# Mutating a minibinder against a Sphingobacterium heme oxygenase

The binder covers a largely helical surface on its target, a biliverdin-producing heme oxygenase from Sphingobacterium. Exposed hydrophobic side chains lie there among lysines, acids and polar amides.

Target sequence: MNNQILKQQTQGFHDKIEQIMHADLLFKNRFTREHYKQLITHSYRYITAVLPKVKDDWKDLSKLLLQKQQALLVDLKHLHVEEVSSSLAINATSSYYKLGMIYIVLGAMLGNKMILNKLKQYPEFEGYPFAYLSEHQEQLSSLWKDFQTLINSLDSGQLQEVIRGAKDGYLLFGQQ

Starting binder, 63 residues: RLRQSDFTEEDIRLMIESWREFFEGRGSDEFKRLVDEVEANISSPSVEELIFEVYYLIFNNAQ

The binder meets this surface with its opening loop and helices 1 and 3. All structures and binding effects described here come from prediction rather than measurement. Each trial mutates the parent, meaning the best design so far.

## Trial 1: F52S

Is the F52S variant predicted to bind worse than the parent?

Result: Yes, worse. In helix 3, the binder's Phe52 rests against target Phe27, Met114, Asn117 and Lys118. With serine there, no reliable complex emerges, probably because so small and polar a side chain cannot cover that patch. Phe52 stays.

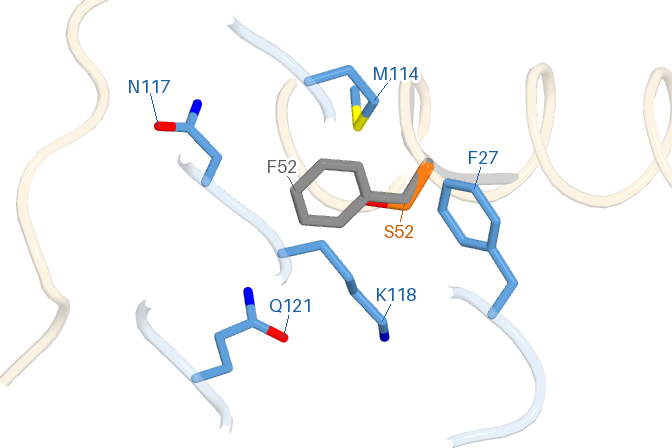
F52S beside target Phe27, Met114, Asn117 and Lys118, with the old side chain gray, the new one orange and target residues blue. Each close-up shows one of several predicted models, with close polar atoms joined by dashes; some don't hold up in repeat predictions, and the text doesn't count them.

## Trial 2: F7Y

Does F7Y make the binder less effective in the model?

Result: Yes, less effective. The binder's loop residue Phe7 nestles against target Lys113, Met114 and Asn117, whereas the tyrosine variant has no dependable placement. Tyrosine adds only a hydroxyl, which may crowd the site or be buried without a partner. The parent is kept.

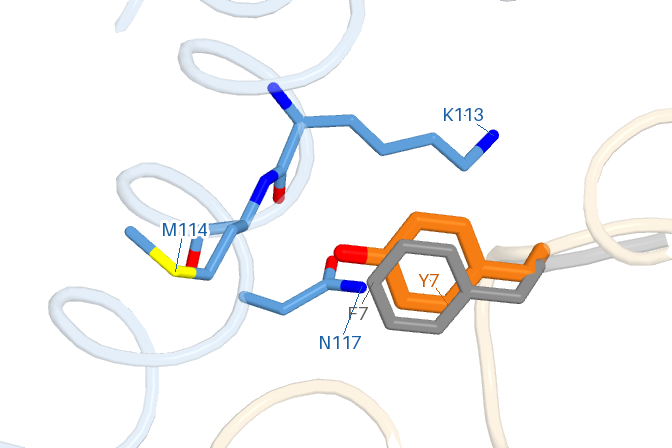
F7Y with target Lys113, Met114 and Asn117.

## Trial 3: S18E

Between S18E and the parent, which is predicted to bind more strongly?

Result: The variant appears stronger. In binder helix 1, Ser18 hydrogen-bonds to target Lys7. Glutamate makes this a salt bridge and also lies against target Trp144, so both its charge and its length plausibly help. S18E is carried forward.

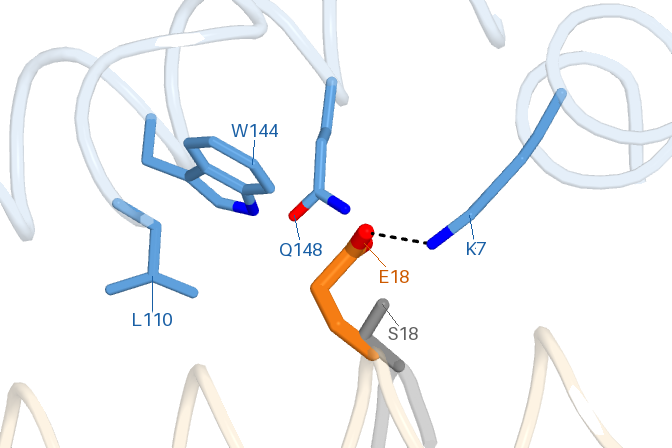
S18E among target Lys7, Leu110, Trp144 and Gln148.

## Trial 4: D6E/D11N

What is D6E/D11N likely to do to predicted binding?

Result: Diminish it greatly. Both binder residues engage target Lys113: Asp6, in the loop, through a backbone hydrogen bond, and Asp11, in helix 1, through packing and a salt bridge. The variant cannot be placed with confidence. Losing the charge at position 11 is a reasonable suspect, but neither mutation is tested alone. Both are dropped.

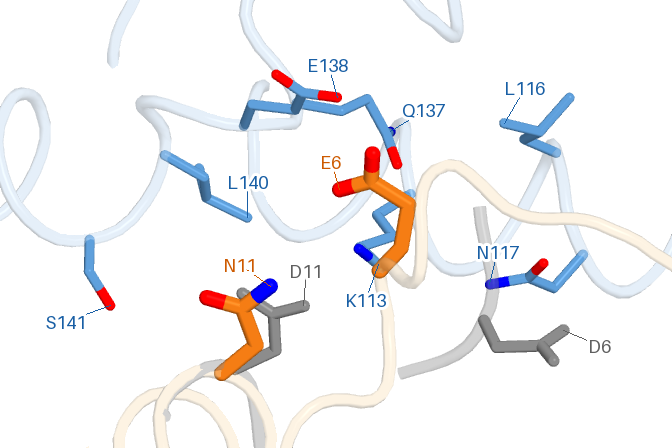
D6E/D11N laid onto the parent's pose, near target Lys113, Asn117 and Ser141.

## Trial 5: R3K/F7Y/E21K

Is R3K/F7Y/E21K expected to be a poorer binder than the parent?

Result: Yes, far poorer. The binder's Arg3, in the loop, has no lasting target contact, Phe7 sits against target Lys113, Met114 and Asn117, and Glu21 in helix 1 grazes target Gln4. No trustworthy pose is found for the variant. F7Y is already unfavorable alone, and a lysine at 21 might add repulsion from target Lys7. None is retained.

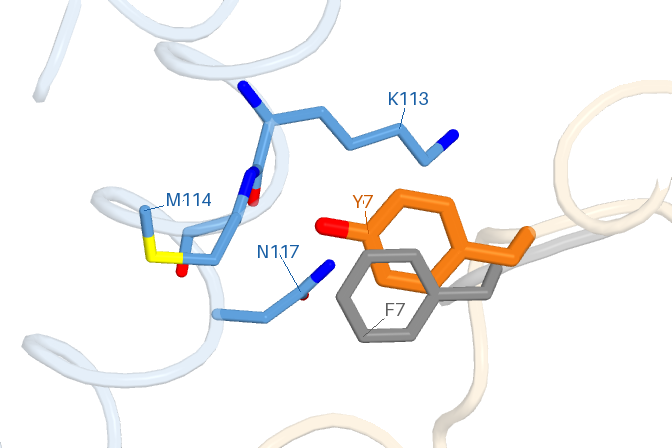
F7Y laid onto the parent's pose, with target Lys113, Met114 and Asn117.

## Trial 6: F22L/F52M/Y55W

Does F22L/F52M/Y55W reduce the binder's predicted effectiveness?

Result: Yes, it does. In binder helix 1, Leu22 keeps phenylalanine's contacts with target Lys7 and Gln11. In helix 3, Met52 touches target Met114 and Asn117 but gives up Phe27, Lys118 and Gln121. Binder Trp55 adds target Leu26 and Ile115 to tyrosine's partners, Phe27 and Met114.

Smaller contacts come and go elsewhere. Tryptophan's wider reach may fail to offset the lost ring at 52, though the effects cannot be separated. The parent stands.

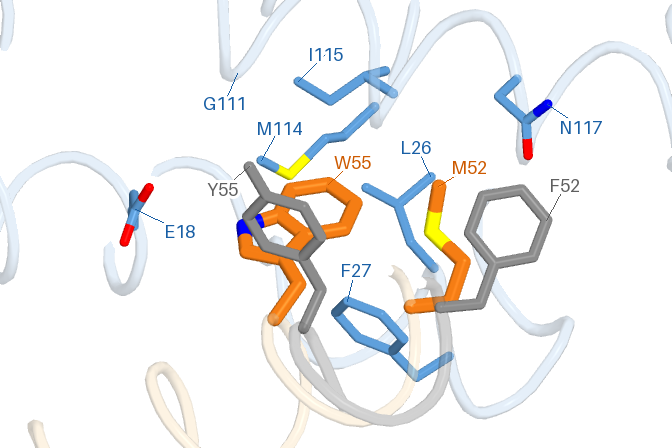
F52M/Y55W with target Leu26, Phe27, Met114, Ile115 and Asn117.

## Trial 7: N60Q

Which does the model favor for binding, N60Q or the parent?

Result: Neither; they look equivalent. The binder's Asn60, in helix 3, hydrogen-bonds to target Lys28, while the longer glutamine finds no consistent partner. Meanwhile binder Asp11 gains a hydrogen bond to target Ser141, and binder Phe52 touches target Met114, which may compensate. Asn60 remains.

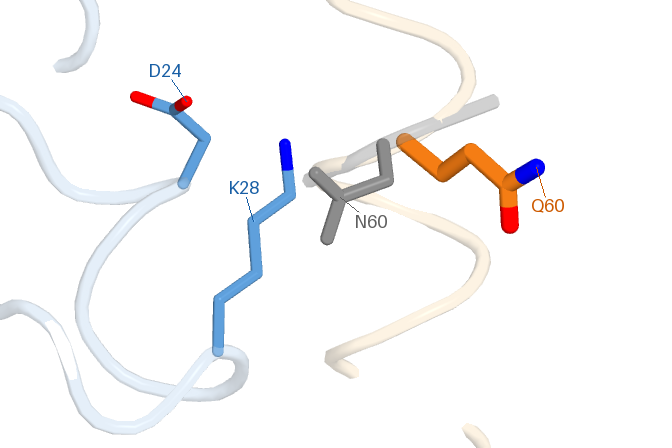
N60Q near target Asp24 and Lys28.

## Trial 8: D11E/F22R/F59L

How is D11E/F22R/F59L expected to affect binding?

Result: It is predicted to enhance it. Binder Glu11 preserves the packing and salt bridge with target Lys113. Binder Arg22 leaves target Lys7, stays against Gln11 and forms salt bridges with the target's Asp15 and Glu18. In helix 3, Leu59 keeps target Glu18, Ala23 and Phe27, trading Met114 for Asp24.

Binder Leu14 loses touch with target Leu110. Matching arginine to an acidic patch is an attractive explanation for the gain, but no mutation is isolated. All three enter the parent.

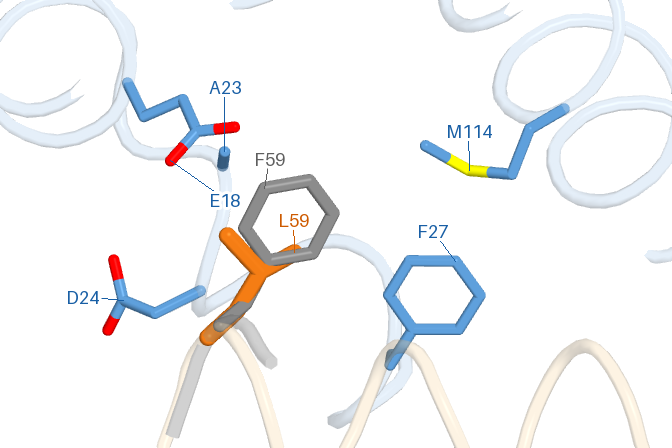
F59L among target Glu18, Ala23, Asp24, Phe27 and Met114.

## Trial 9: R1K

Does the R1K variant bind worse than the parent in the prediction?

Result: No, they are comparable. At the binder's N-terminus, Arg1 only brushes target Glu138, and lysine makes no steady contact. A swap that preserves charge at the periphery probably has little to disturb. Arg1 is kept.

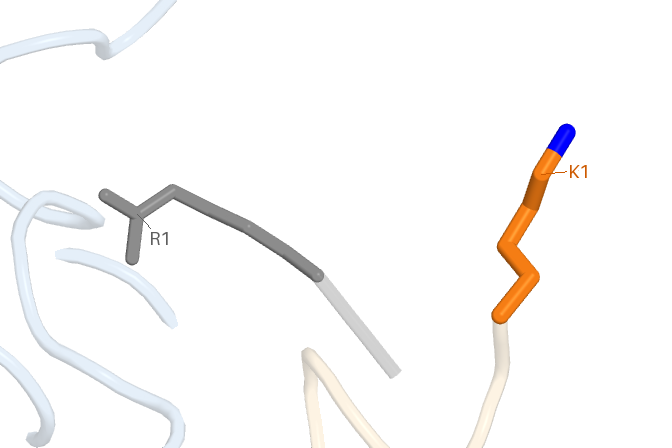
R1K with the old binder laid onto the new pose, and no target residue close enough to draw.

## Trial 10: L14D/E21K/E48K

Is L14D/E21K/E48K predicted to leave the binder less effective?

Result: Yes, much less effective. In binder helix 1, Leu14 lies against target Ser141 and Trp144, and Glu21 skims target Gln4 and Lys7. Glu48 in helix 3 lightly touches target Asn117 and Gln121. The variant yields no convincing complex. Burying aspartate against tryptophan could be costly, as could adding lysines opposite a lysine-rich surface. The set is discarded.

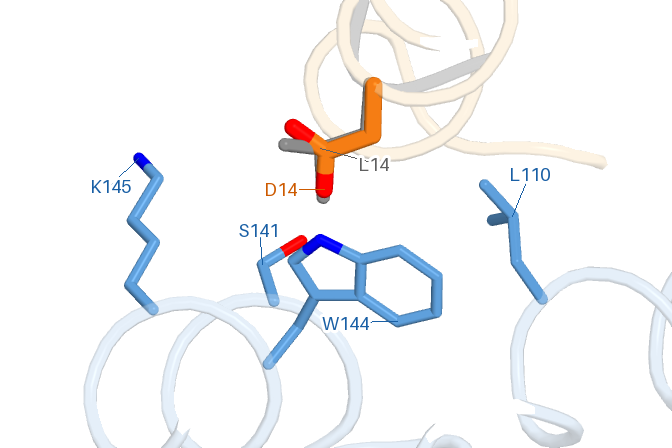
L14D laid onto the parent's pose, with target Leu110, Ser141, Trp144 and Lys145.

## Trial 11: E18F/R22S/F52T

Set E18F/R22S/F52T against the parent: which has the stronger predicted binding?

Result: The parent, by a wide margin. Binder Glu18 pairs with target Lys7 and touches Trp144, binder Arg22 pairs with target Asp15 and Glu18, and binder Phe52 covers target Phe27, Asn117 and Lys118. The variant's placement is uncertain. It removes charge partners and an aromatic ring together, and any of these losses could matter. Nothing is carried forward.

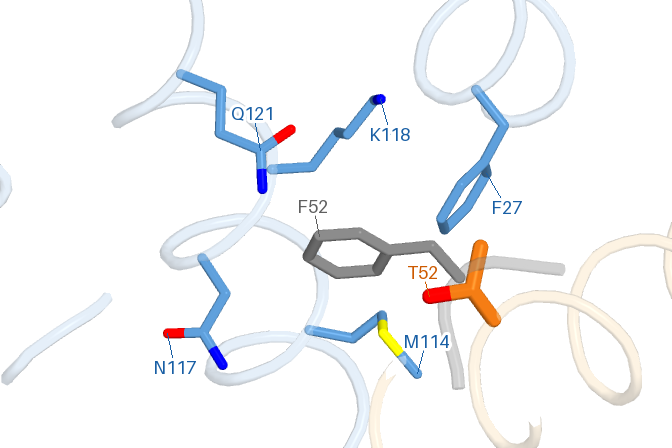
F52T with target Phe27, Met114, Asn117, Lys118 and Gln121.

## Trial 12: D6G/A62R

What is the likely effect of D6G/A62R on modelled binding?

Result: An improvement. Binder Gly6 keeps the backbone hydrogen bond to target Lys113 and adds one to Asn117, perhaps because glycine lets the loop bend more freely. In the binder's C-terminal loop, Ala62 has no regular partner, while arginine reaches the target's Glu18 to form a salt bridge. Either could contribute, and both are adopted.

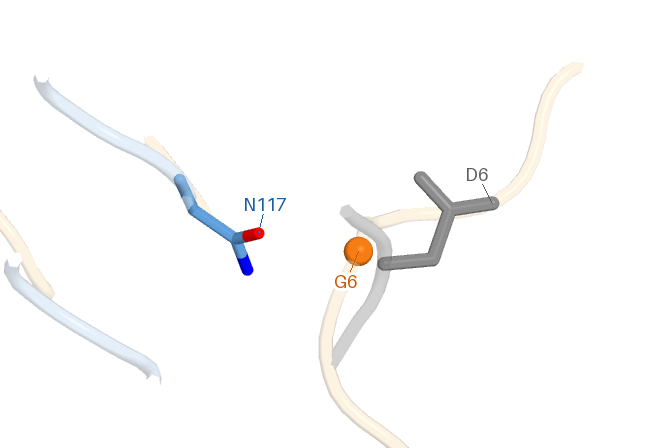
D6G beside target Asn117.

## Trial 13: E10D/E21D/V35I

Is E10D/E21D/V35I a weaker predicted binder than the parent?

Result: No, it is stronger. In binder helix 1, Asp21 hydrogen-bonds to target Gln4 and sits against Lys7, which glutamate only grazes. Binder Asp10 gives up glutamate's salt bridge to target Lys145 and packing on Ser141, keeping just a light touch on each. Position 35, in helix 2, has no steady target contact before or after.

Binder Arg62 also loses its salt bridge to target Glu18. The closer fit at 21 may help, but the contacts do not fully explain the gain. The variant becomes the parent.

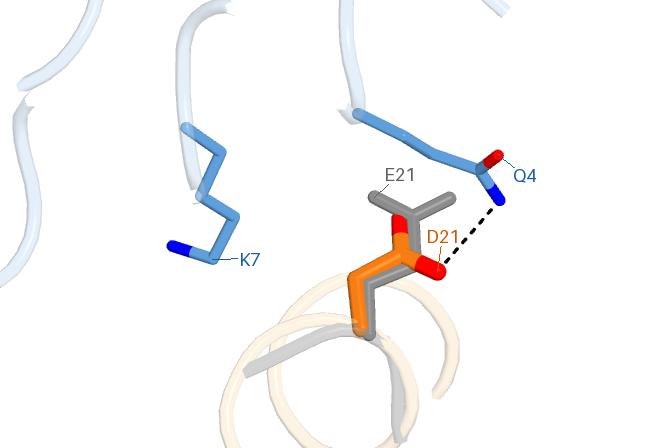
E21D with target Gln4 and Lys7.

## Trial 14: T8E/D21Q/N60Q

Does T8E/D21Q/N60Q make the binder less effective, as modelled?

Result: Yes, far less effective. In the binder's loop, Glu8 loses threonine's faint contact with target Ser141. Binder Gln21 touches target Gln4 but lacks aspartate's hydrogen bond and its contact with Lys7. Binder Gln60 only brushes target Lys28, to which asparagine hydrogen-bonds.

Among other shifts, binder Arg22 loses its salt bridge to target Glu18. Weaker polar contacts may be responsible, but this trial cannot single out a mutation. The parent is unchanged.

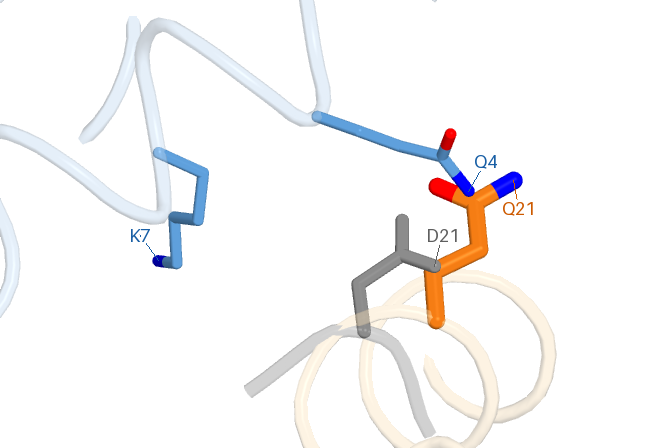
D21Q with target Gln4 and Lys7.

## Trial 15: N60Q

Which is expected to bind more strongly, N60Q alone or the current parent?

Result: The parent is predicted to be far stronger. Binder Gln60 again forfeits the hydrogen bond to target Lys28. Binder Asp21 slips away from target Lys7, and Arg62 replaces Arg22 as the binder's salt-bridge partner for target Glu18.

N60Q alone could therefore account for trial 14. Yet it is neutral in trial 7, so the lost hydrogen bond is not a full explanation, and the cost seems to depend on the surrounding sequence. Asn60 stays.

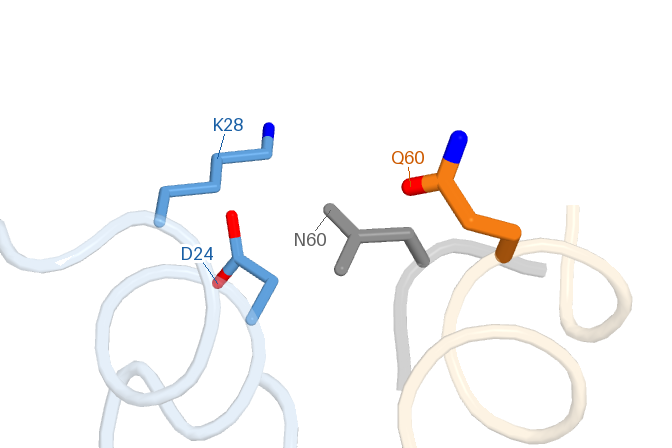
N60Q beside target Asp24 and Lys28.

## Trial 16: R1M/E37A

What is R1M/E37A expected to do to binding?

Result: Likely nothing; the predictions are about the same. Neither the binder's N-terminal residue nor position 37 in helix 2 holds a target contact, before or after, which probably explains the indifference. The parent is retained.

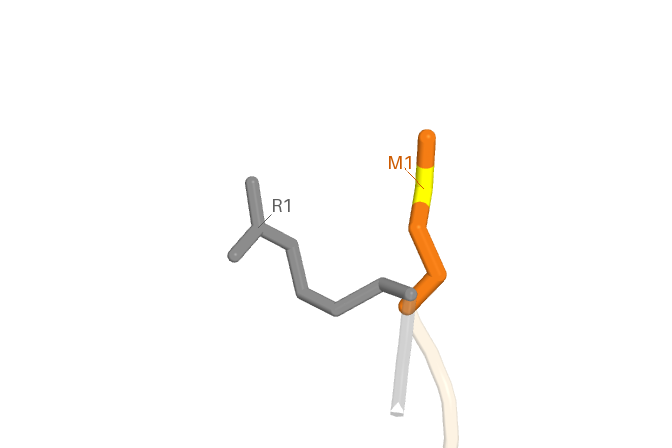
R1M, with no target residue near enough to be drawn.

## What the target wants from a binder

The best design comes from trial 13 and carries D6G/E10D/D11E/S18E/E21D/F22R/V35I/F59L/A62R. It is predicted to bind far better than the starting design, with a confidently modelled interface.

Final sequence: RLRQSGFTEDEIRLMIEEWRDRFEGRGSDEFKRLIDEVEANISSPSVEELIFEVYYLILNNRQ

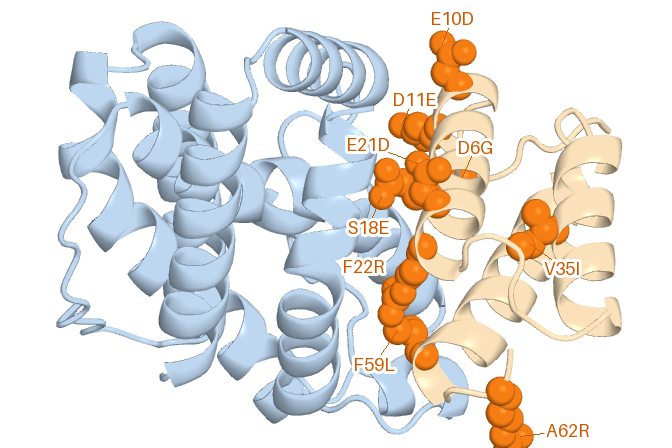
The final complex, with the target pale blue, the binder pale orange and side chains that differ from the start as orange spheres.

The predictions favor hydrophobic cover around target Phe27 and Met114, supplied by binder Phe7, Phe52, Tyr55, Tyr56 and Leu59. Binder Leu14 and Met15 extend it over target Leu110, with Leu14 also reaching Trp144.

Around this core, they favor complementary charges: an acid at binder position 11 for target Lys113, glutamate at 18 and aspartate at 21 near target Lys7, and arginine at 22 for target Asp15 and Glu18. Binder Gly6 offers backbone hydrogen bonds to target Lys113 and Asn117, and Asn60 suits target Lys28. Among the adopted mutations, only S18E is tested alone.

The predictions argue against serine at binder position 52, tyrosine at 7 and, in the final sequence, glutamine at 60. Less certainly, since these appear only in combinations, they discourage charging position 14, neutralizing 11 or 18, and putting lysine at 21 or 48. The substitutions tried at binder positions 1 and 37 make little predicted difference.